The phage head closure protein of Latilactobacillus poses a problem of mixed chemistry. The site in question sets hydroxyl groups and charged side chains among proline, methionine and aromatic rings, so a binder must cover greasy surface while giving partners to the polar groups it shields from water.

Target sequence: MQKQVRYSPSDFNNVFWFGAFESKVNPNTGVSVSTFSKKEKMHYKAQRKTINQRYALVGTALENTSIIVIRHSKLSDLYQYLKIADKTYKIIDCSIDDSNNYMTYDFLTIKESKGVN

Starting binder, a 65-residue minibinder: MSEKTRKNLKVLEEILNDPDSSPLYLKEMGGDALYLAMVAGSEEDRQAYYRMYQQHMRRYRELIA

Predicted structure:
């Protein structure tokens, strides 16, 4: 009998890229441009906040943040940014759900960002 | 096979066939497929997960060669 697992592969049906901003200098102008560089692709599950949770966060640093769930990965410690479609997010927090013996998950709290500085 | 298994295999197959999947991600998701085979509730589901594990690991080995 299979033990109840909190999530399974079918729950992670969306894609994102871990990555970083890299500064590149336009050789013709000398202007430095910060560009998101995609590094590692993973699947995720979007996690919804309740209305009460959203209300409790108004006016705090966590206002307008989103939560995504991924299969636990060392990559969560290596990257501070991720991209979903055409939008870039800063990873504010990473929390591990290790209540299962093998299938563990990372909860990433993210906030839309246009880049470092 | 169960509907849960079909849905799981669909996502695992998407990862397997995605040219952007990294060797690390293929190895990790291959390990998950093996685990799901070990706990599967039917022989049909066990074999399907085990085959998925083998495919992920084959691609992983090809990429790191």
């Amino acid at each position: 009998m299979q033990k109840q697992v909190r999530y399974s592969p079918s729950d992670f049906n969306n894609v994102f890229w871990f990555g970083a901003f890299e500064s590149k200098v336009n050789p013709n102008t000398g202007v430095s441009v910060s560009t998101f560089s995609k590094k590692e692709k993973m699947h995720y599950k979007a996690q919804r906040k309740t209305i009460n949770q959203r209300y409790a966060l108004v006016g705090t640093a966590l206002e307008n943040t989103s939560i995504i769930v991924i299969r636990h990965s060392k990559l969560s410690d290596l990257y501070q940014y991720l991209k979903i479609a055409d939008k870039t997010y800063k990873i504010i927090d990473c929390s591990i759900d290790d209540s299962n013996n093998y299938m563990t998950y990372d909860f990433l709290t993210i906030k839309e960002s246009k880049g470092v500085n | 096979m169960s509907e849960k298994t079909r849905k799981n295999l669909k996502v695992l197959e998407e990862i397997l066939n995605d040219p952007d999947s990294s060797p690390l991600y293929l190895k990790e998701m291959g390990g998950d497929a093996l685990y799901l085979a070990m706990v599967a509730g039917s022989e049909e589901d066990r074999q399907a997960y085990y085959r998925m594990y083998q495919q992920h690991m084959r691609r992983y080995r090809e990429l790191i060669a």

All structures and outcomes here are computed predictions about the interface, and none is measured. Each trial mutates the working design, the best binder so far, and is compared with it.

## Trial 1: Asn8→Tyr

Carrying Asn8→Tyr, the binder is predicted to attach far less firmly. Asn8, in the binder's first helix, lies against target Pro9 and hydrogen-bonds to target Ser8 and Ser10, including the Ser10 backbone. With tyrosine, no reliable binding arrangement emerges. The long ring probably cannot place its hydroxyl where the compact amide sits.

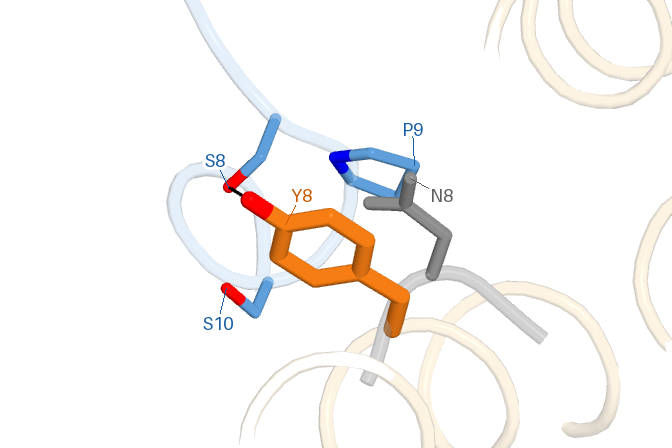
Asn8→Tyr beside target Ser8, Pro9 and Ser10, with the old side chain gray, the new one orange and target residues blue. Only one of the repeated predictions is pictured each time, with dashes for its possible hydrogen bonds; only those that persist from model to model count as bonds in the text.

## Trial 2: Glu28→Arg + Asp32→Met

In the Glu28→Arg + Asp32→Met variant, predicted binding is much weaker, and the binder's placement is uncertain. In the second helix, Glu28 only grazes target Ser73, while Asp32 touches target Met103 and forms a salt bridge with target Arg71. The pair removes that bridge and adds positive charge nearby. Either could hurt, and the trial cannot separate them.

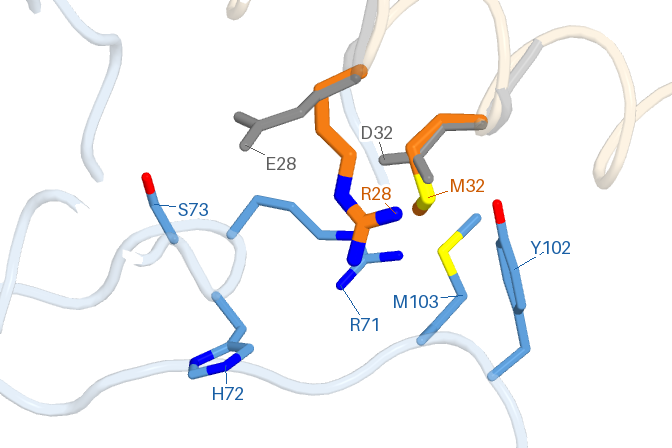
Glu28→Arg + Asp32→Met, laid onto the earlier design's pose, near target Arg71, Ser73 and Met103.

## Trial 3: Tyr25→Phe

Against the working design, Tyr25→Phe ranks far lower for predicted binding. Tyr25, in the second helix, rests on target Met42 and hydrogen-bonds to the backbone of target His43. Phenylalanine lacks only the hydroxyl, yet gives no dependable complex, suggesting that this hydrogen bond helps anchor the binder.

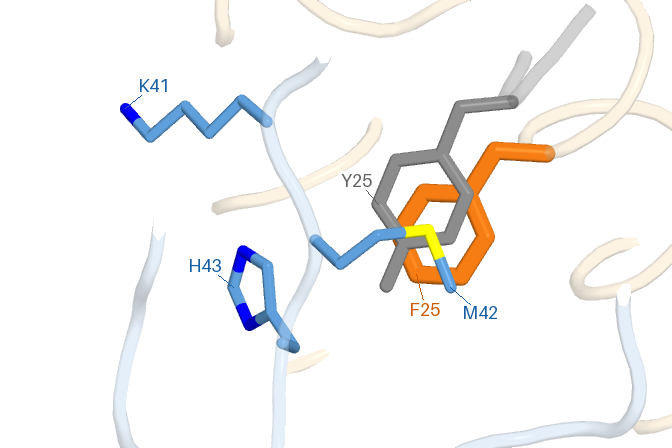
Tyr25→Phe beside target Lys41, Met42 and His43.

## Trial 4: Ser22→Tyr

Ser22→Tyr sends predicted affinity sharply down. Ser22, in the loop between the first two helices, hydrogen-bonds to target Glu40. Tyrosine also offers a hydroxyl, but the variant finds no settled position, plausibly because that group now lies too far from the backbone.

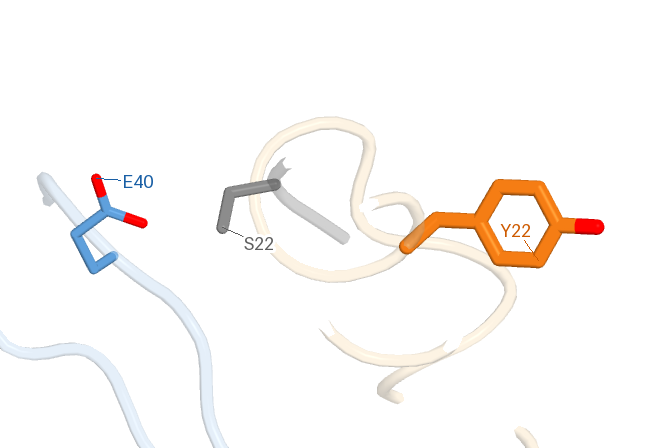
Ser22→Tyr, laid onto the earlier design's pose, near target Glu40.

## Trial 5: Lys4→Arg + Tyr35→Met

If Lys4→Arg + Tyr35→Met is applied, binding is expected to fall steeply. Position 4, in the first helix, just brushes target Ser8 either way. In the second helix, Met35 touches target Tyr102 and Met103 as Tyr35 does. Binder Met29 gains contact with target Pro9, while binder Leu36 loses target Met103. A flexible chain may support this patch less well than a flat ring, though neither mutation is tested alone.

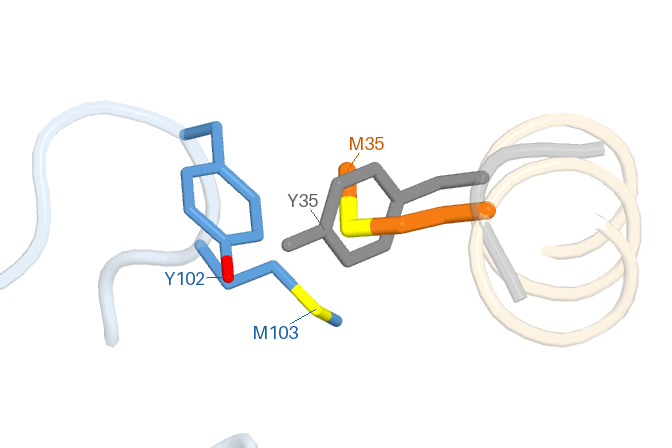
Tyr35→Met beside target Tyr102 and Met103.

## Trial 6: Asp18→His

The computed verdict on Asp18→His is greatly reduced binding. Asp18, in the same loop as Ser22, lies against target Lys41 and forms a salt bridge with it. The histidine variant cannot be placed with confidence, perhaps because a mostly neutral ring cannot replace the negative charge.

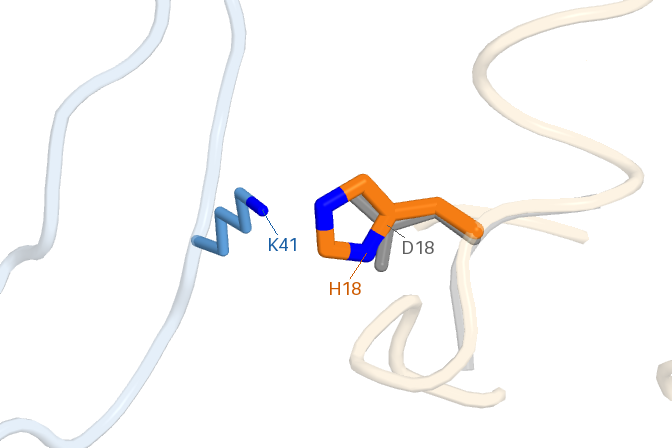
Asp18→His, laid onto the earlier design's pose, near target Lys41.

## Trial 7: Ile15→His

With Ile15→His, the binder is predicted to hold far more loosely. Ile15, in the first helix, presses on target His43, and histidine leaves no convincing bound arrangement. Either its polarity or its flat shape could be responsible.

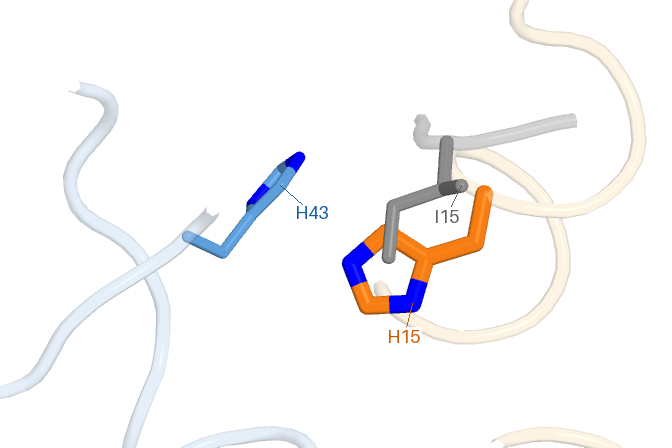
Ile15→His beside target His43.

## Trial 8: Ile15→Phe

In the Ile15→Phe variant, the modelled association is much weaker. Phenylalanine is hydrophobic like isoleucine, yet the fit against target His43 again gives way to an uncertain placement. Since both polar and nonpolar rings fare badly, shape is the likelier explanation.

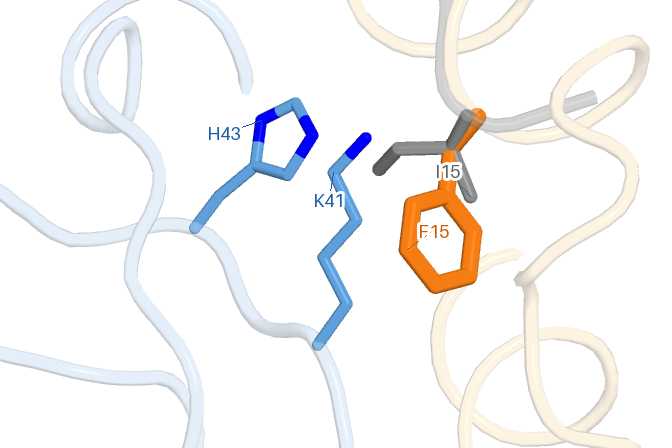
Ile15→Phe beside target Lys41 and His43.

## Trial 9: Glu14→Lys + Ser22→Arg

Glu14→Lys + Ser22→Arg ranks far below the working design in predicted binding. Glu14, in the first helix, scarcely reaches target His43, while Ser22 hydrogen-bonds to target Glu40. Arginine could in principle pair with that glutamate, but no credible complex forms. As with tyrosine, position 22 may lack room, although the charge reversal at 14 could also contribute.

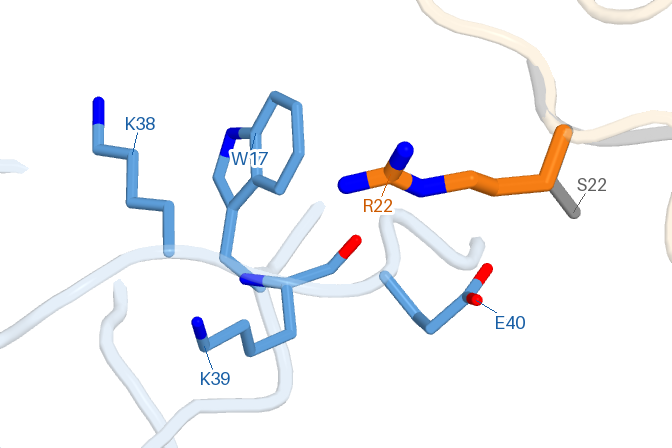
Ser22→Arg, laid onto the earlier design's pose, near target Trp17, Lys38, Lys39 and Glu40.

## Trial 10: Asn8→Leu + Tyr35→Ser

Asn8→Leu + Tyr35→Ser brings a large drop in predicted affinity, with no well-defined complex. Leucine is near asparagine in size, but its side chain cannot hydrogen-bond to target Ser8 and Ser10. Serine removes the ring that covers target Tyr102 and Met103. Either loss might be enough.

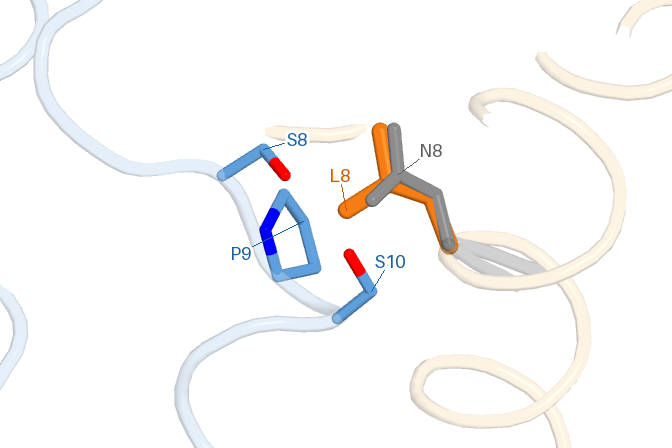
Asn8→Leu, laid onto the earlier design's pose, near target Ser8, Pro9 and Ser10.

## Trial 11: Asp20→Glu

If Asp20→Glu is applied, binding is expected to stay about level. Both acids, at this loop position, touch target Trp17 and form a salt bridge with target Lys41, although binder Asp18 no longer nestles against that lysine. The loop seems to tolerate the extra length with the charge preserved. The working design keeps Asp20.

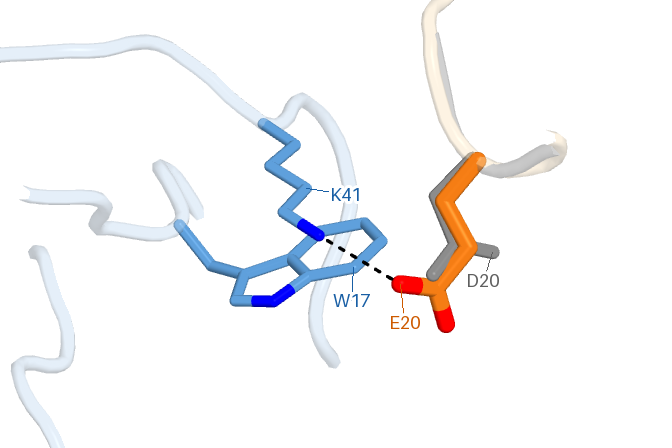
Asp20→Glu beside target Trp17 and Lys41.

## Trial 12: Leu36→Lys

The computed verdict on Leu36→Lys is much poorer binding. Leu36, in the second helix, sits against target Pro9 and Met103, whereas the lysine variant has no trustworthy placement. Bringing a charge onto this nonpolar surface probably costs hydration without providing a partner.

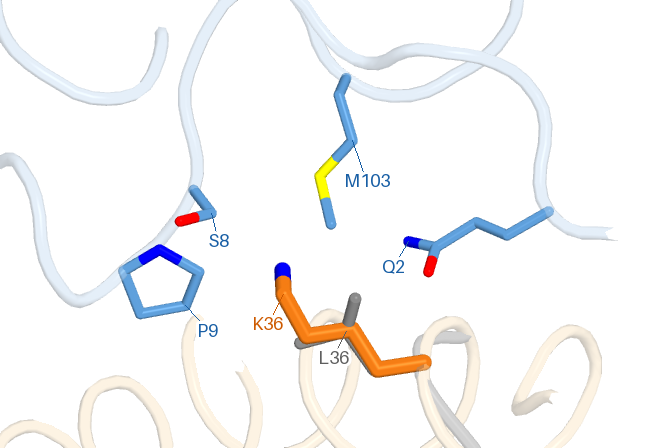
Leu36→Lys, laid onto the earlier design's pose, near target Gln2, Ser8, Pro9 and Met103.

## Trial 13: Asn8→Asp + Val11→Thr

Carrying Asn8→Asp + Val11→Thr, the binder is predicted to attach more firmly. Asp8 keeps asparagine's hydrogen bonds to target Ser8 and Ser10 and its contact with target Pro9. One helical turn along, Thr11 retains valine's contact with Pro9 but not with Ser10, and binder Met29 now reaches Pro9.

Aspartate has asparagine's shape, unlike tyrosine and leucine offers a short polar group, and may accept stronger hydrogen bonds because it is charged. Still, neither mutation can take sole credit. Both enter the working design.

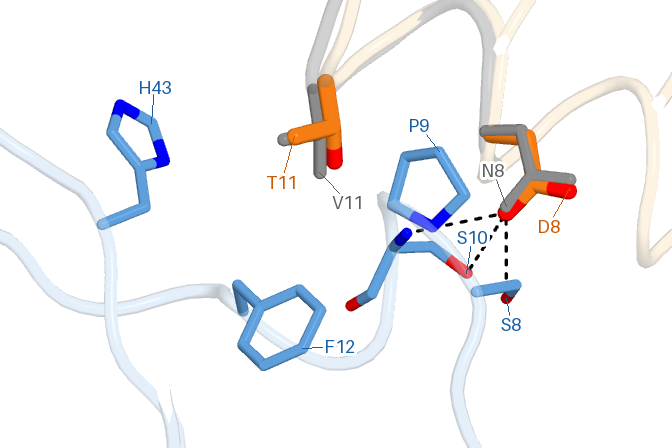
Asn8→Asp + Val11→Thr near target Ser8, Pro9, Ser10, Phe12 and His43.

## Trial 14: Pro23→Ala

In the Pro23→Ala variant, predicted binding is about as strong as in the working design. Neither residue, at the start of the second helix, makes lasting contact with the target, and proline's rigidity appears dispensable. Pro23 stays.

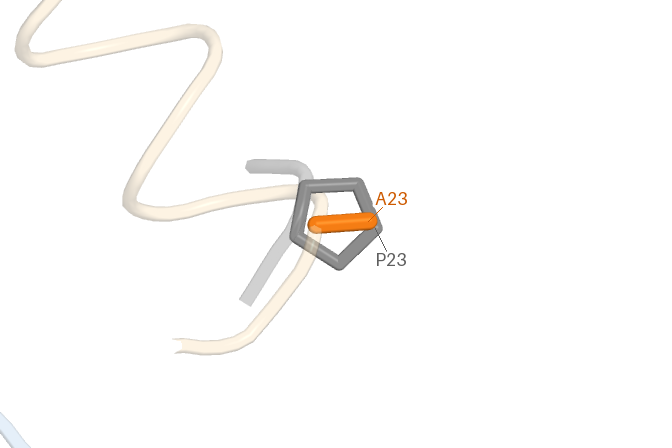
Pro23→Ala, with no target residue close enough to draw.

## Trial 15: His56→Leu

Against the working design, His56→Leu ranks higher for predicted binding. Position 56, in the third helix, stays clear of the target with either residue. Elsewhere, the backbone of binder Gly41 gains a hydrogen bond to target Gln2, and binder Met29 leaves target Pro9. These contacts do not clearly explain the result, though leucine might improve packing within the binder. The mutation is carried forward.

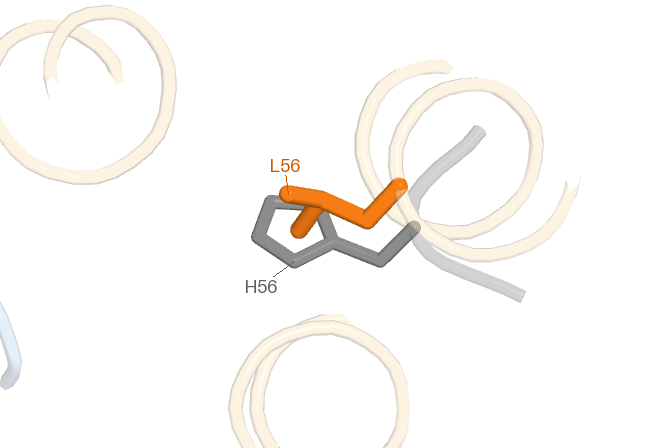
His56→Leu, with no target residue close enough to draw.

## Trial 16: Val39→Ile

Val39→Ile moves predicted affinity up. Val39, in the second helix, hydrogen-bonds through its backbone to target Gln2. Ile39 instead rests against target Gln4, and the bond from binder Gly41 to Gln2 also disappears. Isoleucine's extra carbon may supply packing that outweighs these exposed hydrogen bonds. It joins the working design.

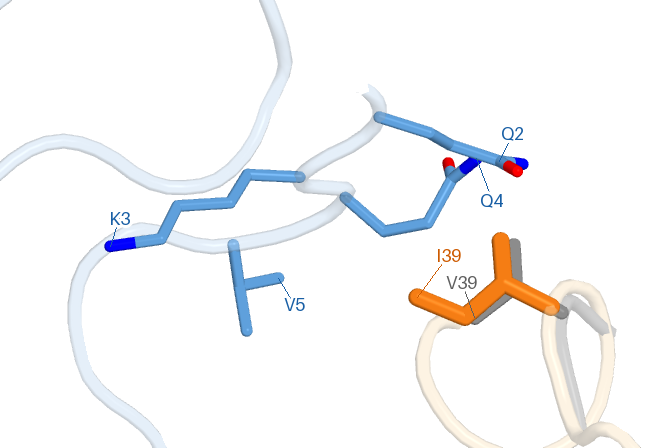
Val39→Ile near target Gln2, Lys3, Gln4 and Val5.

## What this target wants

The best design overall carries Asn8→Asp + Val11→Thr + His56→Leu + Val39→Ile. It is predicted to bind far better than the starting binder, with a confidently modelled interface.

Final sequence: MSEKTRKDLKTLEEILNDPDSSPLYLKEMGGDALYLAMIAGSEEDRQAYYRMYQQLMRRYRELIA

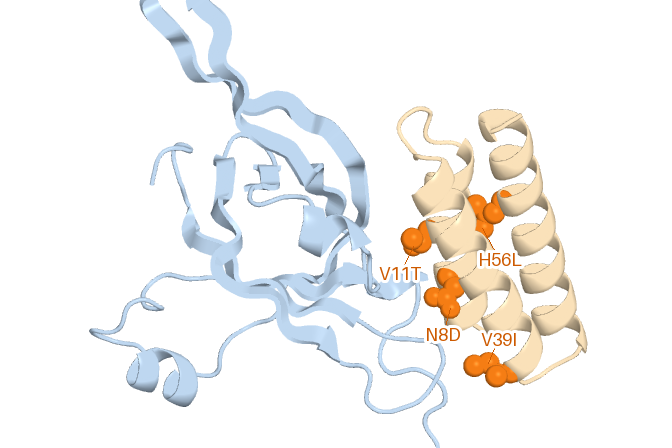
The whole final complex, with the target pale blue, the binder pale orange and side chains that differ from the start as orange spheres.

The predictions favor precisely sized polar groups on the binder: a short hydrogen-bond acceptor at 8 for target Ser8 and Ser10, serine at 22 for target Glu40, and tyrosine's hydroxyl at 25 for the target His43 backbone. They also favor an acid at 18 for target Lys41 and probably at 32 for target Arg71, while either acid serves at 20, beside target Trp17.

For packing, they favor branched aliphatic side chains: Ile15 on target His43, Leu36 on target Pro9 and Met103, and Ile39 on target Gln4. Tyrosine seems preferable at 35, over target Tyr102 and Met103, though it changes only in paired mutations. Binder Thr11 and Leu12 help cover target Pro9, and Leu56 is favored away from the interface.

The changes to avoid, by these predictions, are rings at 8, 15 or 18, bulk at 22, loss of the hydroxyl at 25 and positive charge at 36. The modelled gains at the interface come from small adjustments that keep close to the existing side-chain shapes.